User: How does a nanobody grip a surface where charged side chains surround hydrophobic patches and exposed backbone? The target is a bacterial two-component system response regulator.

Target: MSTEGKKKVLVVEDNPIFSKMLKARLMSAGFEVIIEEDGLTGYNTALKAEPDVILLDLMLPRMDGHKVCRLLKFSSKFQNVPVIILTSRDLEEDAELAKKNGADAFVVKTTRTDVLMGVINTLLSKAELKKNAV

Starting nanobody: QVQLQESGGGLVQSGGSLRLSCAASRNISDFYTMGWYRQAPGNQRELVASIRSSGRTNYVDSVKGRFTISRDIAENTVYLQMNSLNPEDTAVYYCKGKSLIGGEIYDYWGKGTQVTVSS

Backbone model:
């Protein structure tokens, strides 16, 4: 569990102040972090880098986060990779659509950092158990 | 398991004020919206006020201008300040939170707190 022991987080977020802060917090918690700033590059990077978890904003240039989530979860390769919607957009319709598209959590950006870290760790643990099932 | 706990209910004279509080019993919840509902005897539970994580609020017309919902993000607590109370506000008040986790949407309800407004 040494060389590839760090879990890889893909963050898809176009606000550079927020994404830099989030990257710092995730790296401090022991994660490897990739930042992408639009939905299309986020989707392509998810395919190439095979992250362990994806933090995905809804309001992105080129391809919105609902579409990114749907495309990832339609893929048999990535349908078991946790996708956490992390966004300032807090409509109940967005939470319902996120569920329909297969999102594993819906977290609003004003959520406390310890709560967000708890959600990430819970979903990573669940994904690990699922990956090891027969 | 997440639990919501209301407090601040009681008996008050018409025209008086109360402040209700609702706190999560554990800090592992990620509610994207929280709110207050009320139920008078023989009636269905009805929305009173809600607050989204953005701070955007919604109120039923009968309480607008009299009630204020607010949230303390650091404490994961929602409040309902109730002013200019009248006997029609008498009900059990319930706190509600909604989250999406593990691919499912969950509604979490508190046990309720009684508010009684005497004429």

Model: It has to pair charges, cover nonpolar surface and satisfy backbone groups all at once. Here, the nanobody's CDR2 loop meets target D90, while CDR3 lies along target D104 to F106. Numbering is sequential along each chain. All structures and binding outcomes are computed, not measured. Each mutant is compared with the parent, the best design so far.

User: What does N27->V + L100->Y do?

Model: Predicted affinity falls sharply. Binder N27 only grazes the target, whereas L100 rests against target A98, K99, A105 and F106. The mutant has no reliable placement, so its contacts cannot explain the loss.

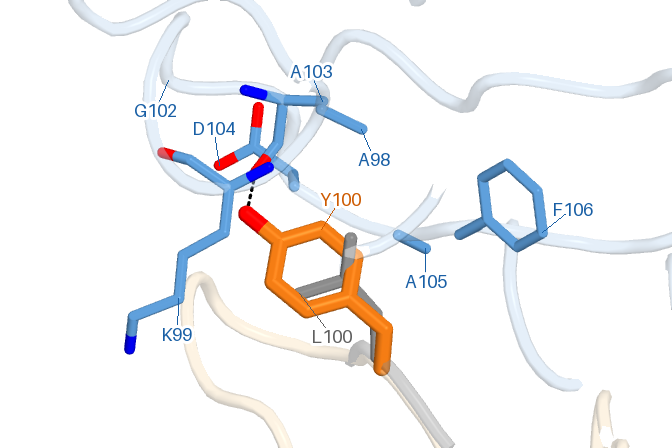
L100->Y near target K99 and F106, with the old side chain gray, the new one orange and target residues blue. Only one of the repeated predictions is pictured each time, with dashes for its possible hydrogen bonds; the discussion ignores those that don't recur across predictions.

User: And R52->Q + L100->E + G102->V?

Model: It is predicted to bind far more weakly, with no dependable pose. Losing binder R52's salt bridge to target D90 may hurt, as may putting a charge into leucine's nonpolar seat.

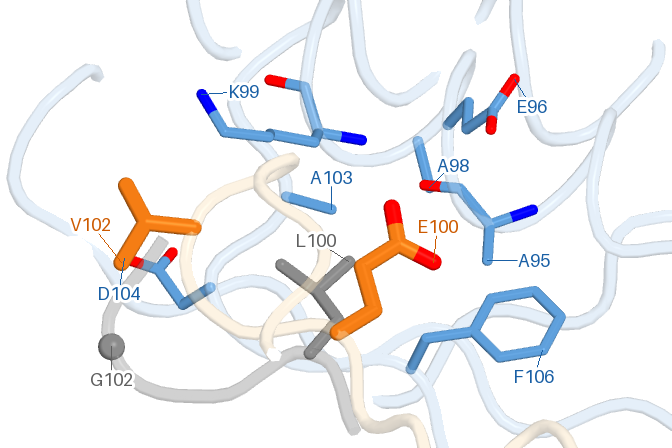
L100->E + G102->V, overlaid on the parent's pose, near target K99, D104 and F106.

User: What about Y32->T + S54->A + L100->I?

Model: The modelled interface deteriorates badly, leaving the pose uncertain. The mutations remove a ring lying against target E92, A95 and F106, delete a hydroxyl beside target D90, and shift the branching at binder position 100. Any could contribute.

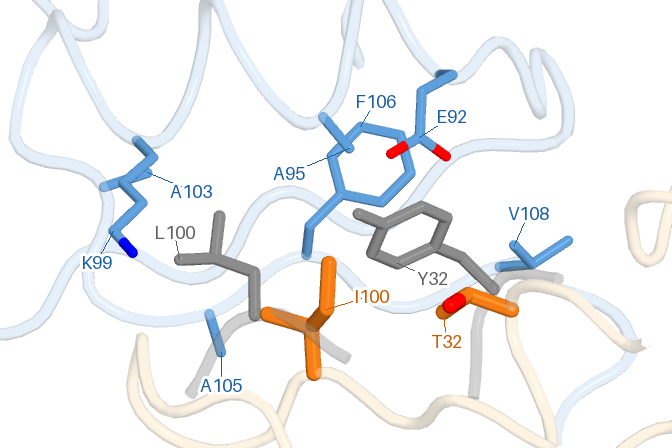
L100->I + Y32->T near target E92, A95 and F106.

User: S53->T + I101->E?

Model: Predicted affinity falls steeply. In the parent, S53 touches target V108 and I101 touches target V119. A carboxylate probably suits that hydrophobic spot poorly, though no trustworthy pose confirms this.

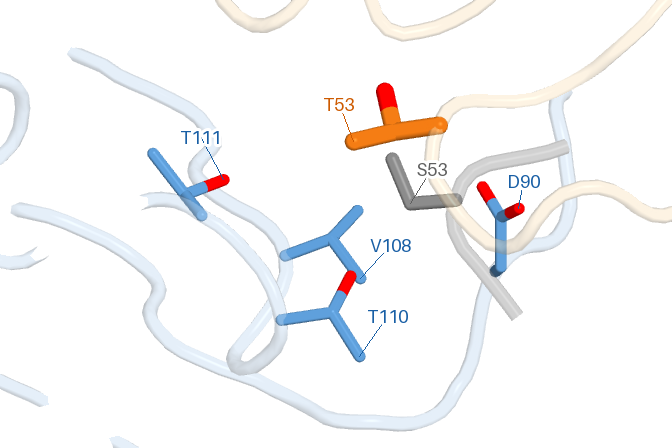
S53->T near target D90, V108 and T110.

User: How does S54->N + L100->H fare?

Model: Much weaker binding is predicted, without a settled pose. Asparagine may disturb serine's hydrogen bonding to target D90, and histidine is more polar than the leucine it replaces.

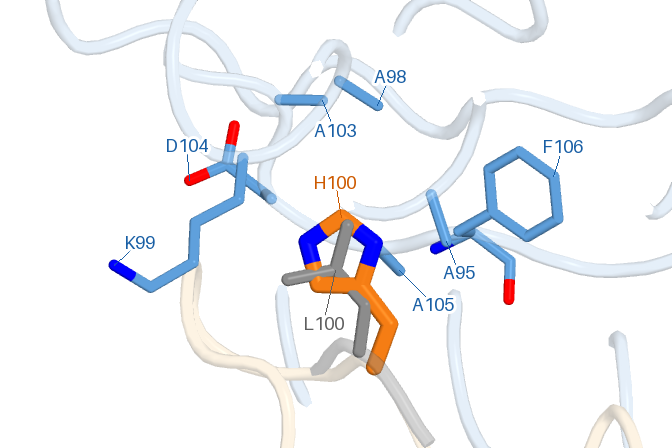
L100->H near target K99, A105 and F106.

User: And S54->N + L100->F?

Model: Predicted affinity falls, and placement is again unreliable. The drop is smaller than with histidine, the only difference between these mutants, suggesting that binder position 100 prefers the nonpolar ring.

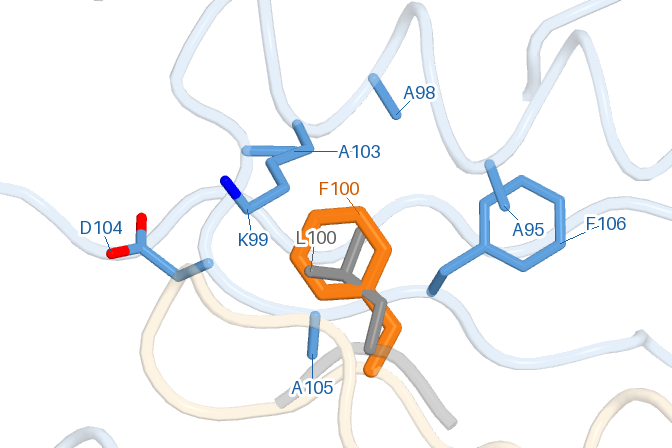
L100->F near target K99, A105 and F106.

User: What happens with S29->F + R52->N + E104->W?

Model: The modelled interface deteriorates greatly. The new contacts are uncertain, but neutral replacements cannot keep the salt bridges from binder R52 to target D90 and binder E104 to target K99, a plausible cost.

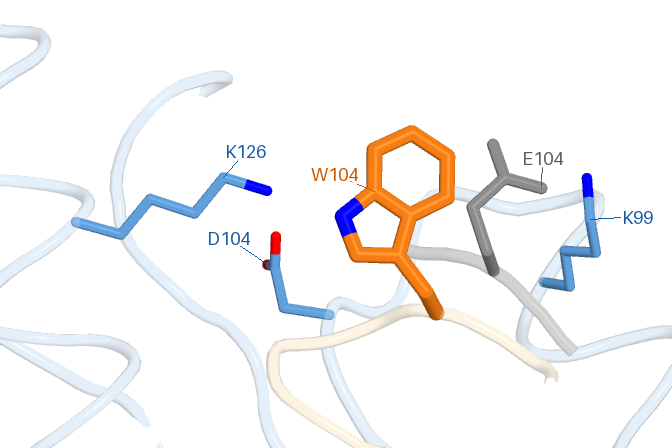
E104->W, overlaid on the parent's pose, near target K99, D104 and K126.

User: S54->N + G103->P?

Model: This mutant is predicted to bind much more weakly and cannot be placed reliably. Binder G103 makes a backbone hydrogen bond with target D104. Proline, rigid and lacking an amide hydrogen, could disrupt that pairing, although S54->N may share the blame.

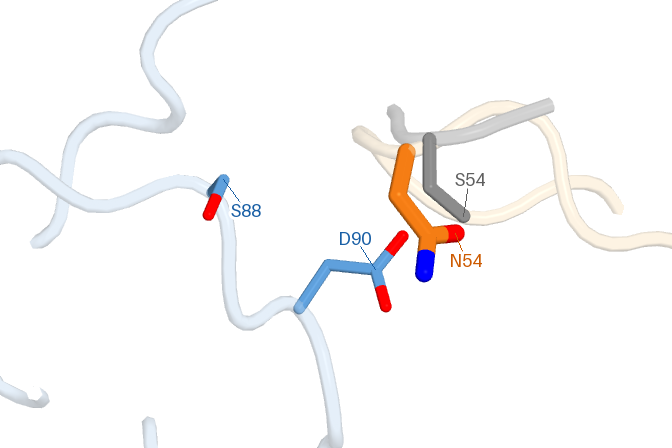
S54->N, overlaid on the parent's pose, near target S88 and D90.

User: What about Y32->N + L100->F + I105->F?

Model: The modelled interface improves, and this becomes the parent. Binder N32 trades tyrosine's packing for a hydrogen bond to the backbone of target F106. Binder F100 loses leucine's backbone bond there and its contact with target A98, but reaches A103 while still covering K99, A105 and F106. Binder F105 adds target A95 to the existing contacts with E96 and K99.

Elsewhere, binder R52 and S53 gain hydrogen bonds to target D90, and R52 replaces T33 and K98 in packing against target E92. The smaller N32 may make room for the new rings, but no mutation can be credited alone.

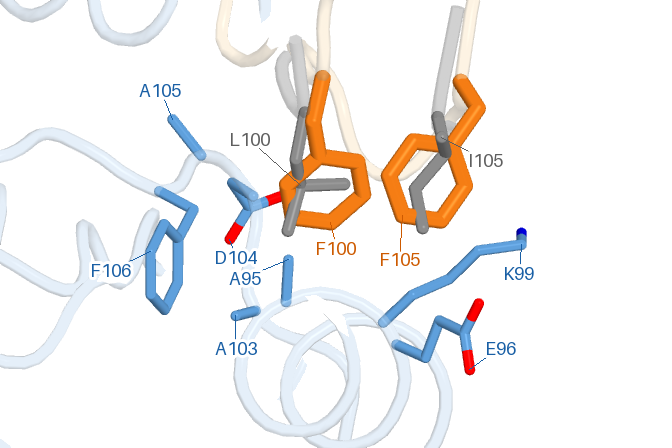
L100->F + I105->F near target A95, E96, K99 and F106.

User: From that parent, S53->T + G102->A?

Model: Predicted affinity falls. Binder A102 keeps the backbone bond with target D104 and adds contact with K126. However, binder T53 exchanges hydrogen bonding to target D90 for contact with V108, and binder I101 loses target T122. Those losses may outweigh the gains.

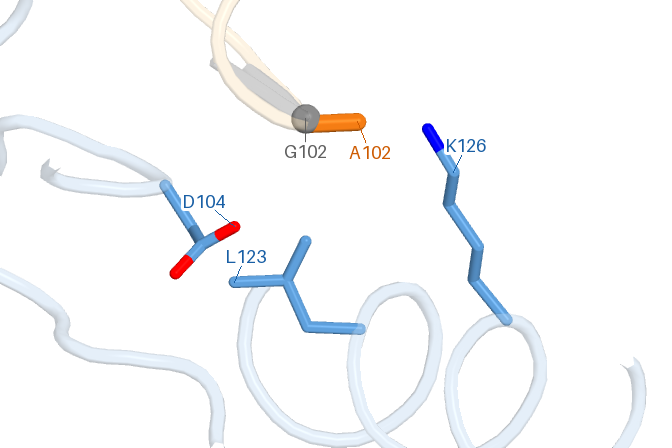
G102->A near target D104, L123 and K126.

User: And S29->L + G102->A?

Model: It is predicted to bind more tightly, so both mutations carry forward. Where serine only brushes target V115, binder L29 nestles against it and R112. Binder A102 again holds target D104 and reaches K126, though binder S53 loses hydrogen bonding to target D90. Since the previous mutant also has A102, the difference lies in adding L29, keeping S53, or both.

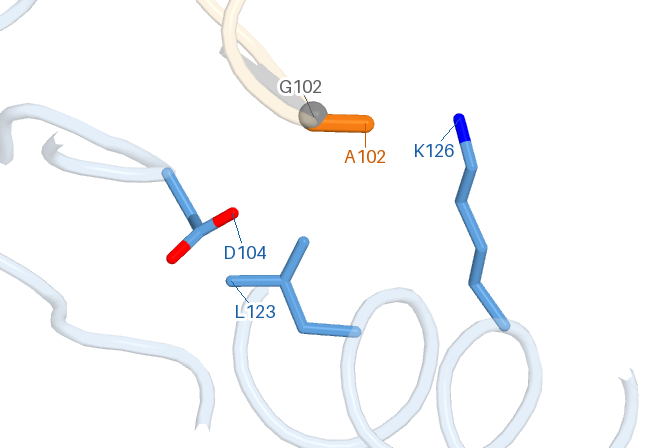
G102->A beside target D104, L123 and K126.

User: What does S53->T + I101->L do?

Model: The modelled interface deteriorates severely. Binder T53 meets target V108 more closely than serine does. But binder I101 spans target V119, T122 and L123, and leucine retains only L123, suggesting that shape matters here as well as hydrophobicity.

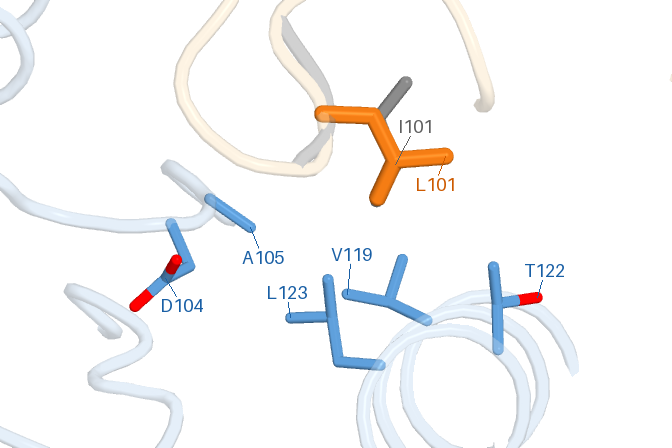
I101->L near target V119, T122 and L123.

User: D30->L + S53->T?

Model: Predicted affinity falls a long way. Binder L30 and T53 turn glancing contacts with target V115 and V108 into closer packing, while binder R56 loses its packing against target L91. These contacts do not readily explain so large a drop.

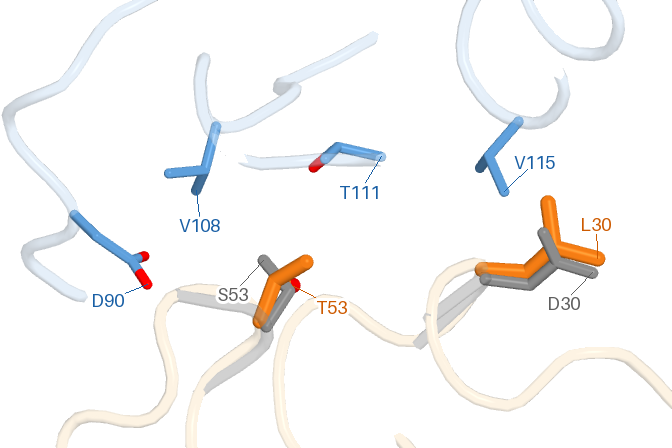
S53->T + D30->L near target D90, V108 and V115.

User: How about D30->L + I101->L + Y106->D?

Model: Far weaker binding is predicted. Binder L30 reaches target V115 and V119, but binder L101 again keeps only target L123, and binder R56 parts from target L91. Neither residue at binder position 106 steadily touches the target, so any effect there is probably indirect.

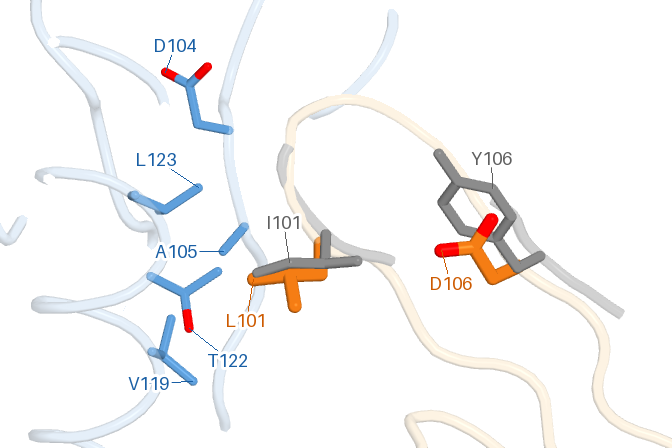
I101->L + Y106->D, with target V119, T122 and L123.

User: And L29->Y + N32->Y + S53->R?

Model: The modelled interface deteriorates drastically, with no credible pose. The mutations replace the leucine against target R112 and V115, the asparagine bonded to target F106, and a small serine near target D90. All add bulk, so crowding is possible.

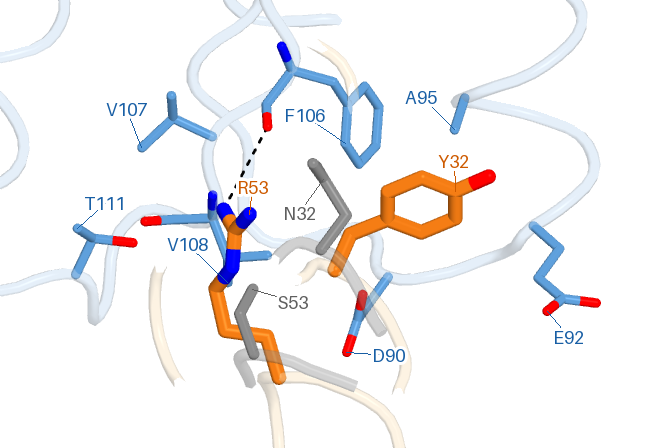
S53->R + N32->Y near target D90, E92, F106 and V108.

User: Which design comes out best?

Model: The one carrying S29->L + Y32->N + L100->F + G102->A + I105->F, which is predicted to bind far more tightly than the start, with a confidently modelled interface.

Its sequence: QVQLQESGGGLVQSGGSLRLSCAASRNILDFNTMGWYRQAPGNQRELVASIRSSGRTNYVDSVKGRFTISRDIAENTVYLQMNSLNPEDTAVYYCKGKSFIAGEFYDYWGKGTQVTVSS

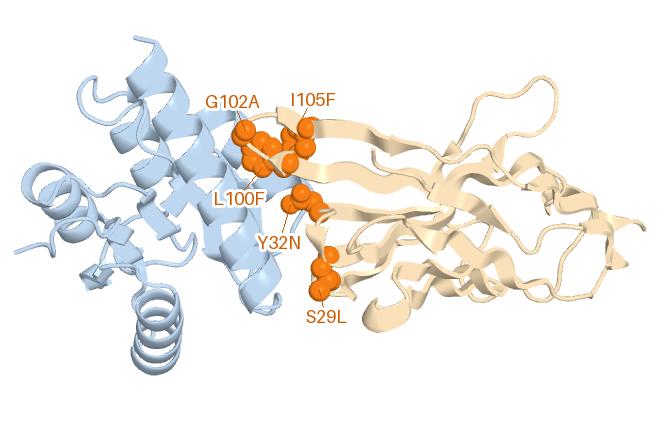
The whole final complex, target pale blue and binder pale orange, with side chains that differ from the start as orange spheres.

User: So what does this target want from a binder?

Model: The predictions favor a hydrophobic CDR3 core: F100 against target A105 and F106, F105 against target A95, E96 and K99, and beta-branched I101 across target V119, T122 and L123. Small residues at binder positions 102 and 103 pair with the backbone of target D104. In CDR1, they favor aliphatic L29 by target R112 and V115, and compact, polar N32 bonding to the backbone of target F106.

Around that core, the favored design matches charges and hydrogen bonds. Binder R52 bridges target D90 and E92, supported by binder S54 and R56 at the former and T33 and K98 at the latter. Binder E104 pairs with target K99.

The predictions argue against removing those salt bridges, putting acids at binder positions 100 or 101, or placing proline at 103. Every mutant with D30->L, I101->L or a replacement for S53 or S54 also fares worse. Because these mutations always come with others, each warning is an inference.